Side-chain replacements in a minibinder against a tick phosphatidylethanolamine binding protein

The surface covered by the binder lay on a phosphatidylethanolamine binding protein from hard ticks (Ixodidae). Formed by several loops, a helix and parts of the strands, it mixed aromatic rings and prolines with charged side chains. The binder was a helical protein of 63 residues. Every structure described here, like every gain, loss or lack of change in binding, was estimated by computation rather than measured.

Target sequence: MGSPFEEQHVIPDVIDEVPPHTLRDGFLEERLQRSRRYSAVGAPTAACTEATRAGLSSIRTICVFCRAHPDAPSRENPRYREWHHWLVVNVPGTTVANGEILSEYIGACPPRGTGLHRYVIVVYKQPERLTCDEKRLTAHSGERRCNFKIRDFAKKYHLGAPVSANFYLAEYDEHVPKIYDQLSGD

Starting binder sequence: SDEEKAGSIKYVLVPVFNVSYKEVKKMDIEELLKLYEFYDKGDDDEIIEFVEEKFKEYRRKAQ

A model of the two together, with the target as the first chain:
Amino acid sequence: MGSPFEEQHVIPDVIDEVPPHTLRDGFLEERLQRSRRYSAVGAPTAACTEATRAGLSSIRTICVFCRAHPDAPSRENPRYREWHHWLVVNVPGTTVANGEILSEYIGACPPRGTGLHRYVIVVYKQPERLTCDEKRLTAHSGERRCNFKIRDFAKKYHLGAPVSANFYLAEYDEHVPKIYDQLSGD
Amino acid sequence: SDEEKAGSIKYVLVPVFNVSYKEVKKMDIEELLKLYEFYDKGDDDEIIEFVEEKFKEYRRKAQ
């Protein structure tokens, strides 16, 4: 029986193997009545804190967190895979707020009419503190977000395989235009 | 349809080509369809050139 990561092709689209730990929060299922688009509306620190506690309460190290979106602009035509929504390094233990933000959080904003998109949260254990040379990205611009590969980032900094991961499915809703308004190009 | 193509390219221009959503909403259908053709053919450089040229006028007027 294949894992949800394999069934939804998160392996191999984003990661190469099932992580040893699954983040505490389950997957958001595609059920409009029950789907709360945390990433489309919710505060990034709240959602990330829950994921961190489930996956990292047993880890006494420094971590990398990434929210990767392989389905840009759609799952059927992922031409700009991956569009990353969030990237934080040097996170001490489970305290994401004390990490070094490389890419500020942008909520899920799947285009209208493209169906369900995968949003993958990936956590790596760092061998040591990192000094990253990536340009720091603001929440008000999509610049440098596309054609990212979390696996290439991990290879660059020798992070190995993810220690924890989870993903959810989301589709367009009335909050997406608000995220697009946030992307002013500043 | 032309309406569907024009609508879909807006969702590429903003997150990938860094065009503000405010400006994308103002673009006429002919511009959007031309950009869709470039996108469909994989001509991202043509999209970049179009966007850069369109916004030169705004930068000059703002100065």
């Amino acid at each position: 029986m294949g894992s949800p990561f394999e069934e939804q092709h998160v392996i191999p689209d984003v990661i190469d193997e099932v992580p040893p730990h699954t983040l505490r929060d389950g997957f958001l299922e595609e059920r409009l009545q029950r789907s709360r688009r945390y990433s489309a509306v919710g505060a990034p620190t709240a959602a990330c804190t829950e994921a961190t506690r489930a996956g990292l309460s047993s880890i006494r190290t420094i971590c990398v967190f990434c929210r990767a979106h392989p389905d840009a602009p759609s799952r059927e035509n992922p031409r700009y895979r991956e569009w990353h929504h969030w990237l934080v390094v040097n996170v001490p233990g489970t305290t994401v707020a004390n990490g070094e933000i490389l890419s500020e959080y942008i909520g899920a904003c799947p285009p209208r009419g493209t169906g369900l998109h995968r949003y993958v949260i990936v956590v790596y254990k760092q061998p040591e503190r990192l000094t990253c040379d990536e340009k720091r990205l603001t929440a008000h611009s999509g610049e440098r977000r596309c054609n990212f590969k979390i696996r290439d980032f991990a290879k660059k900094y020798h992070l190995g395989a993810p220690v924890s991961a989870n993903f959810y499915l989301a589709e367009y809703d009335e909050h997406v235009p608000k995220i697009y308004d946030q992307l002013s190009g500043d | 349809s032309d309406e569907e193509k024009a609508g879909s390219i807006k969702y590429v221009l903003v997150p990938v080509f860094n065009v503000s959503y405010k400006e994308v909403k103002k673009m006429d259908i002919e511009e959007l369809l031309k950009l869709y053709e470039f996108y469909d053919k994989g001509d991202d450089d043509e999209i970049i050139e179009f966007v850069e040229e369109k916004f030169k006028e705004y930068r000059r007027k703002a100065q």

At the outset, the binder's first helix laid Y11, V12, V14, P15 and V16 across a patch that included target P73, Y80, W83 and Y180. Binder Y21, in the second helix, rested on target P177 and Y180, while binder Y39 and D44, in the third and fourth helices, met target R79 and Y80. Each variant was built from and compared with the best sequence so far, called the working design.

The first variant changed Y to W at position 11, N to G at position 18 and D to A at position 44. Computed binding fell sharply. Binder Y11 had lain against target P111, R112, Y172 and Y180, binder N18 had hydrogen-bonded to target S141 and G142, and binder D44 had formed a salt bridge with target R79. The variant could not be placed reliably on the target, so its contacts offered no explanation.

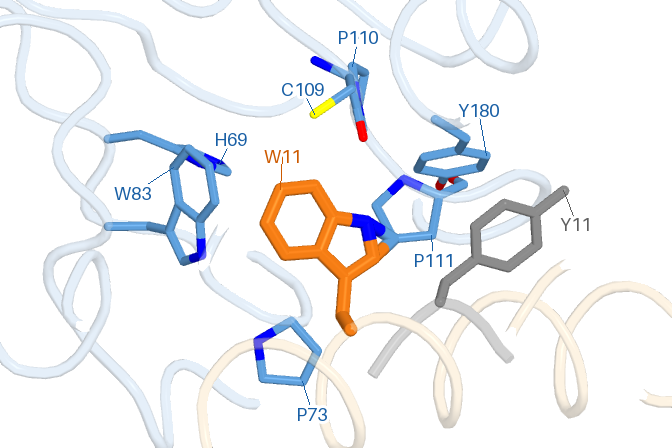
Y to W at position 11 near target W83, P111 and Y180, with the old side chain gray, the new one orange and target residues blue. In every panel, a dashed line is a polar contact in that particular model; the description keeps to bonds found in a majority of the models.

Replacing Y with N at position 21, K with Y at position 25 and D with E at position 44 left computed binding about the same. Binder N21 traded the ring's contacts for hydrogen bonds to target D181 and S184, and binder Y25 found no lasting partner. Binder E44 kept the hydrogen bond to target Y80 but lost the salt bridge. Gains and losses may have balanced, and the starting sequence remained the working design.

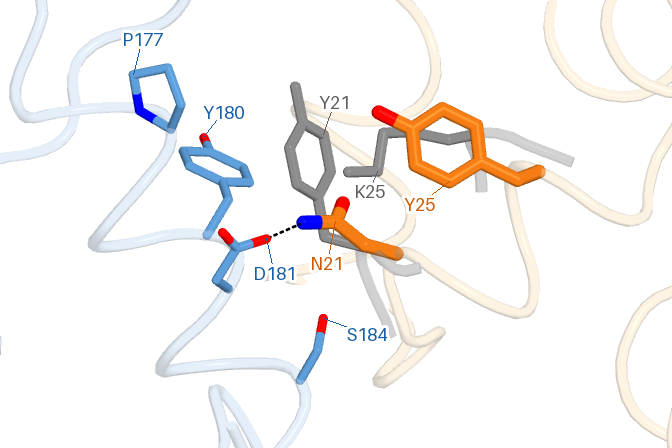
Y to N at position 21 and K to Y at position 25, with target P177, Y180, D181 and S184.

With P to M at position 15 and V to I at position 16, the binder was predicted to bind more tightly. Methionine preserved the backbone hydrogen bond to target W83 and the contacts with W83 and Y180, while also reaching target C109 and L183. Isoleucine stayed on target Y80 and added C146. The larger nonpolar side chains probably filled this hydrophobic patch better, although their contributions were not separated. Elsewhere, binder E3 gained a salt bridge to target R112. This variant became the working design.

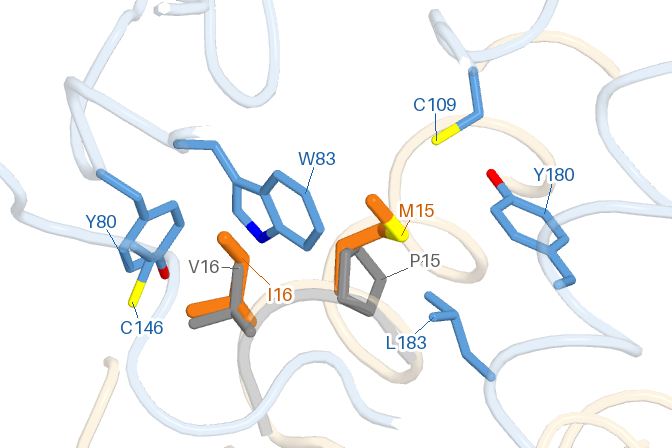
P to M at position 15 and V to I at position 16, with target Y80, W83, C109, C146, Y180 and L183.

Next came G to V at position 7 and I to F at position 16, and computed binding went down steeply. Binder V7 made no stable contact. The phenylalanine touched more of the target than isoleucine had, adding A72, P73 and W83, but binder E3 and E4 lost their hold on target R112 and G113. The bulky ring may have unsettled the helix, though the valine could also have contributed.

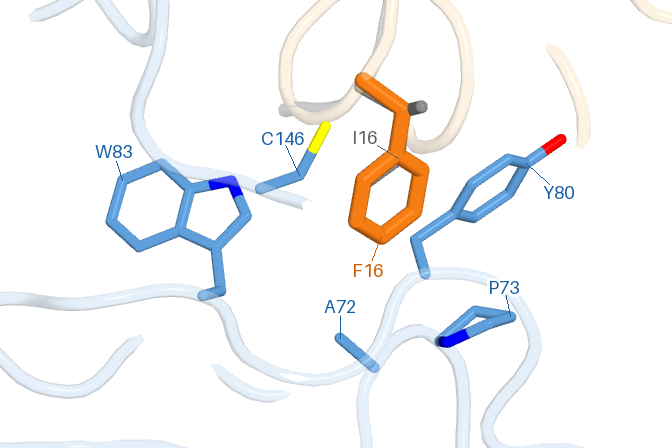
I to F at position 16, with target A72, P73, Y80, W83 and C146.

A variant combining Y to W at position 11, I to M at position 16 and Y to Q at position 39 was predicted to bind more weakly. The tryptophan gained a hydrogen bond to the backbone of target C109, and methionine kept isoleucine's partners. Glutamine, however, only rested against target R79, whereas tyrosine had also covered target P73 and Y80 and hydrogen-bonded to N77. Binder M15 lost its backbone hydrogen bond too. These losses plausibly outweighed the gains.

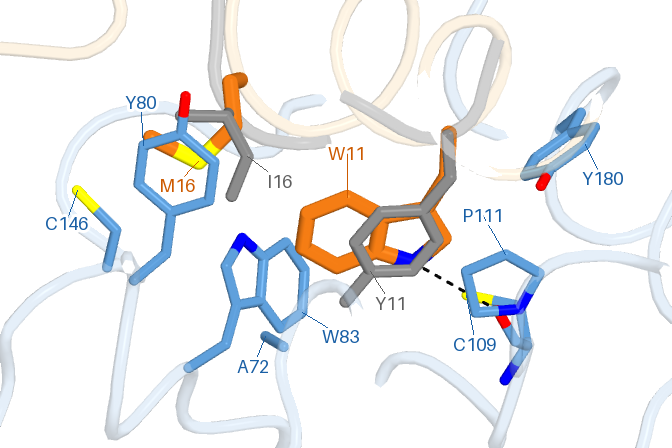
Y to W at position 11 and I to M at position 16, with target Y80, W83, C109, P111 and C146.

After V to K at position 14 and Y to R at position 39, computed binding dropped far below that of the working design. Lysine still leaned on target Y180, but arginine only grazed target P73 and R79 and made none of tyrosine's hydrogen bonds. Losing the ring and placing a positive charge near target R79 were likely causes, though the lysine could not be excluded.

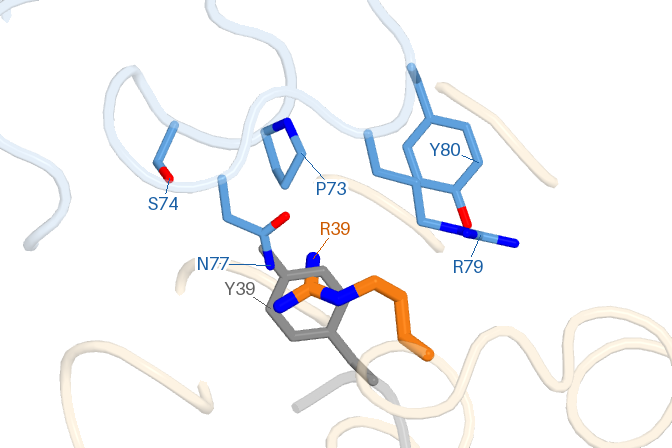
Y to R at position 39, with target P73, S74, N77, R79 and Y80.

The single replacement of I to L at position 16 gave a binder predicted to bind much more weakly. Leucine still met target Y80 and C146 and added P73, yet binder V12 and D44 no longer lay against target Y80. Leucine is the same size as isoleucine but branches one carbon farther from the backbone. Shape therefore seemed to matter here, perhaps by controlling how neighbouring side chains settled around the target's tyrosine.

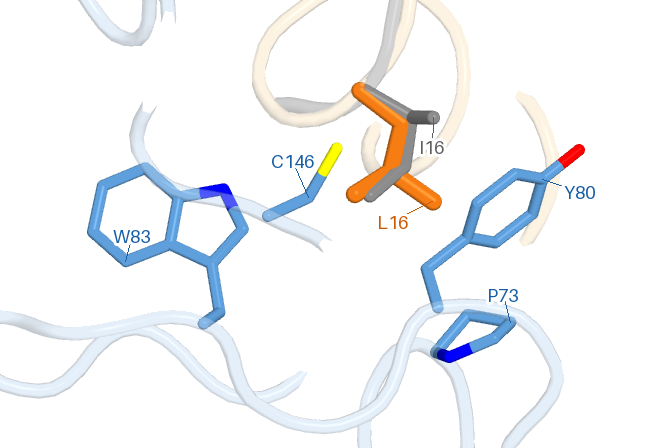
I to L at position 16, with target P73, Y80, W83 and C146.

Changing E to M at position 3, V to I at position 12 and I to V at position 16 made little difference to computed binding. Methionine gave up the salt bridge to target R112, while the other two positions kept their partners. Valine and isoleucine both branch at the beta carbon, next to the backbone, which may explain why these exchanges were tolerated. The working design was kept.

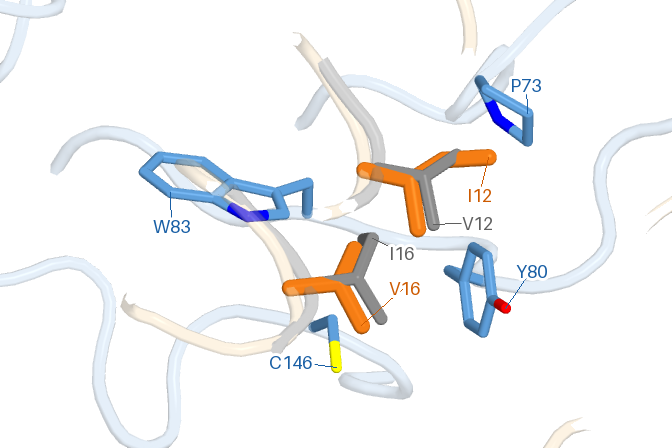
I to V at position 16 and V to I at position 12, with target P73, Y80, W83 and C146.

V to E at position 14, together with G to Q at position 42, sent computed binding down. Glutamate touched target Y180 as valine had, and glutamine made closer contact with target R79, so the contacts did not explain the decline. Partly burying a charge, or removing a flexible loop glycine, might have carried a cost.

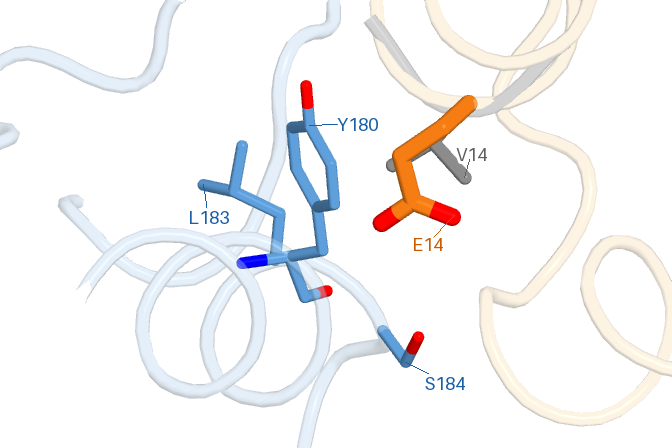
V to E at position 14, with target Y180, L183 and S184.

When E to L at position 3 was paired with S to Y at position 20, computed binding held roughly steady. Leucine exchanged the salt bridge for simple contact with target R112 and G113, and tyrosine settled against target S184, which serine had only brushed. The added bulk brought no evident net benefit, and neither replacement was retained.

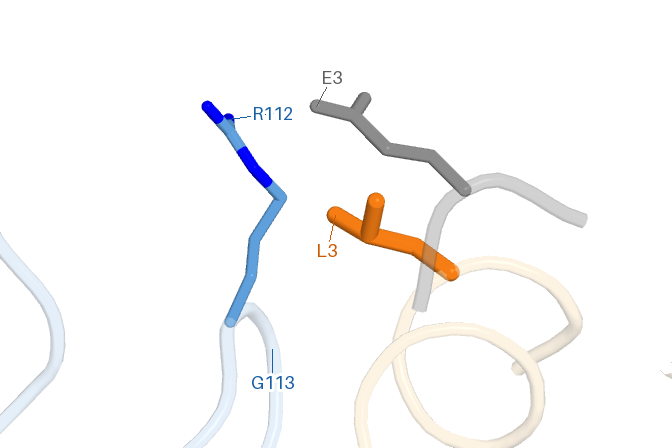
E to L at position 3, with target R112 and G113.

On its own, Y to K at position 39 lowered computed binding. Lysine retained contact with target P73 and the backbone hydrogen bond to target R79. It lost the hydrogen bond to target N77 and the ring's fit against target R79 and Y80. This isolated change suggested that tyrosine suited the loop by offering both a broad flat face and a polar tip, consistent with the earlier glutamine and arginine variants.

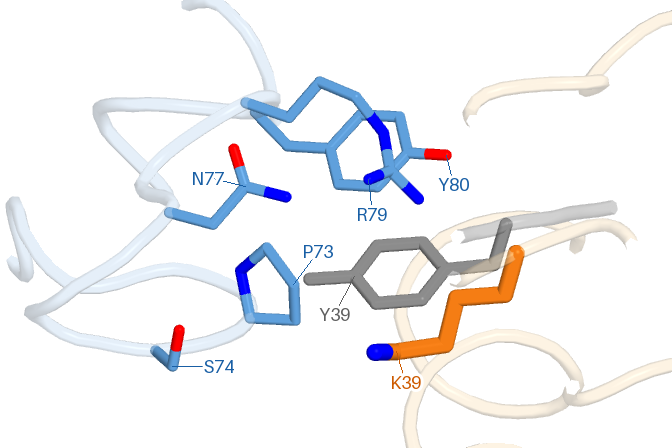
Y to K at position 39, with target P73, S74, N77, R79 and Y80.

Another single replacement, K to E at position 10, raised computed binding. Lysine had made no persistent contact, whereas glutamate formed a salt bridge with target R112, taking over from binder E3. Position 10 was perhaps better placed for this pairing, and removing a positive charge near the arginine may also have helped. The replacement entered the working design.

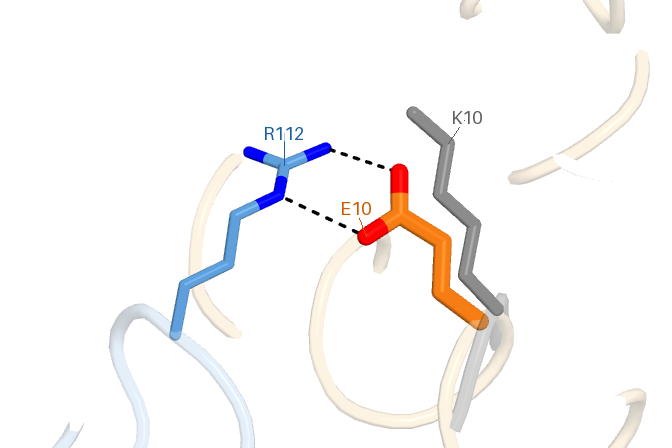
K to E at position 10, with target R112.

The following variant carried E to A at position 4, N to G at position 18 and E to N at position 23. Computed binding went up. Binder E4 had sat close to target E76, so alanine probably relieved a repulsion between like charges. Glycine gave up a hydrogen bond to the backbone of target E143, a residue now engaged by the backbone of binder A62, and binder D40 gained a hydrogen bond to target N77. Position 23 had no steady contact before or after. No replacement could be credited alone, and all three were carried forward.

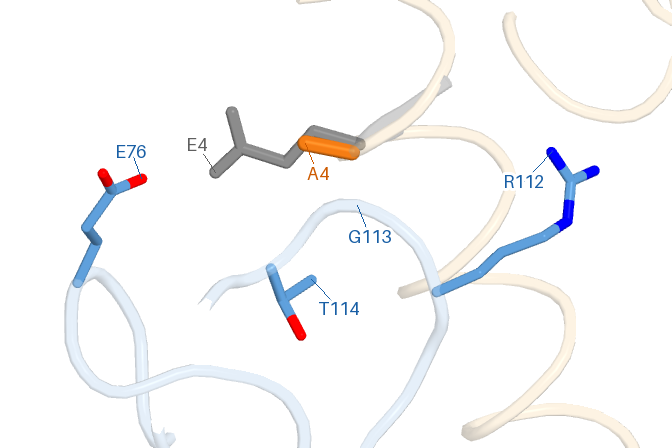
E to A at position 4, with target E76, R112, G113 and T114.

With E to Q at position 3, G to W at position 42 and A to I at position 62, the binder was predicted to bind more weakly. Glutamine stayed on target G113, and tryptophan's backbone hydrogen-bonded to target R79. Isoleucine lay against target Y80 and C146, abandoning alanine's backbone hydrogen bonds to target E143 and R144. Binder Y39 also lost its hydrogen bonds to target N77. The new contacts apparently did not repay these losses.

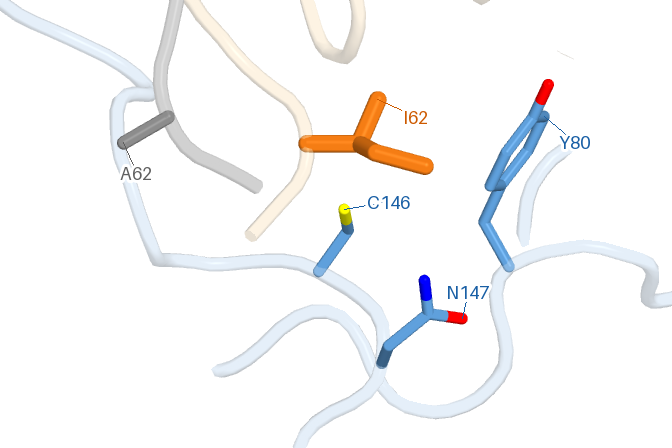
A to I at position 62, with the old binder laid onto the new pose beside target Y80, C146 and N147.

Introducing A to L at position 4, G to W at position 7 and V to M at position 12 caused a large fall in computed binding. Leucine scarcely reached the target. Tryptophan lay against target R112, whose salt bridge with binder E10 disappeared, and methionine kept target P73 but lost Y80. Crowding near the arginine and the loss of valine's compact fit were both plausible causes.

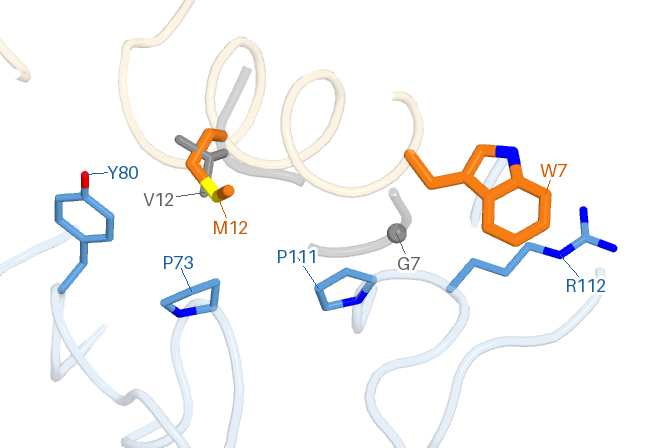
V to M at position 12 and G to W at position 7, with target P73, Y80, P111 and R112.

For A to E at position 6, G to Q at position 7 and M to L at position 15, computed binding went down. The new glutamate had no stable partner, and leucine reproduced methionine's contacts. Glutamine hydrogen-bonded to the backbone of target R112, but the binder shifted and its E10 again lost the salt bridge. Every variant that replaced binder G7 had fared worse, hinting that a side chain there disturbed the helix's placement, although none tested this alone.

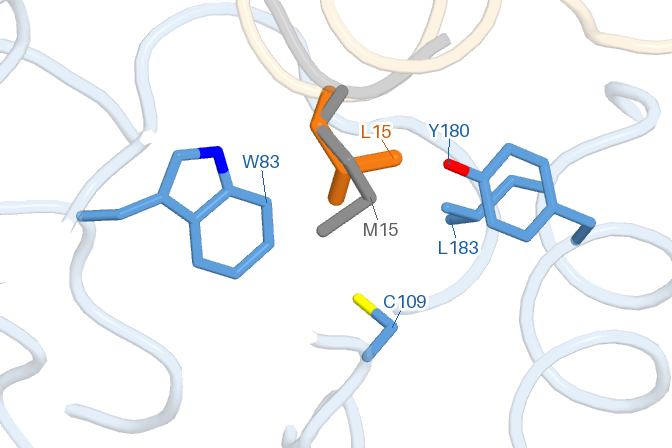
M to L at position 15, with target W83, C109, Y180 and L183.

The best design overall thus carried E to A at position 4, K to E at position 10, P to M at position 15, V to I at position 16, N to G at position 18 and E to N at position 23. It was predicted to bind much more tightly than the starting binder, with a confidently modelled interface.

Final binder sequence: SDEAKAGSIEYVLVMIFGVSYKNVKKMDIEELLKLYEFYDKGDDDEIIEFVEEKFKEYRRKAQ

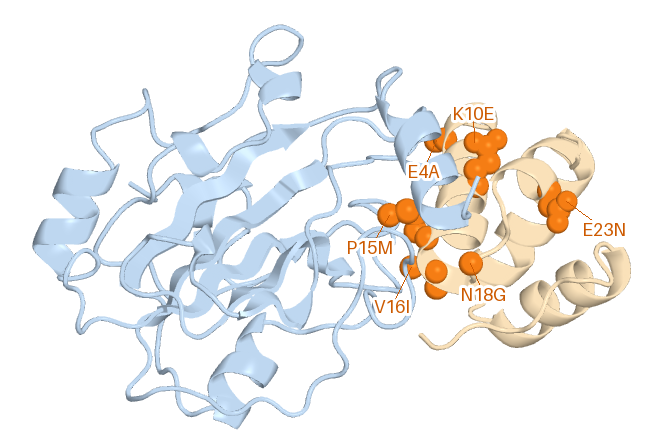
The whole final complex, with the target pale blue, the binder pale orange and side chains that differ from the start as orange spheres.

Against this target, the predictions favored a closely fitted nonpolar face on the binder's first helix. Methionine at position 15 reached target W83, C109, Y180 and L183, beta-branched residues at positions 12 and 16 met target Y80, and valine at position 14 met target Y180. Around this core, they favored tyrosine at position 39 for the target loop from P73 to Y80, and glutamate at position 10 opposite target R112. Single replacements argued against leucine at position 16 and lysine at position 39. Combined replacements suggested, less firmly, keeping glycine at position 7, a small neutral residue at position 4 and alanine at position 62, while avoiding tryptophan at position 11, a charge at position 14 and an aromatic ring at position 16.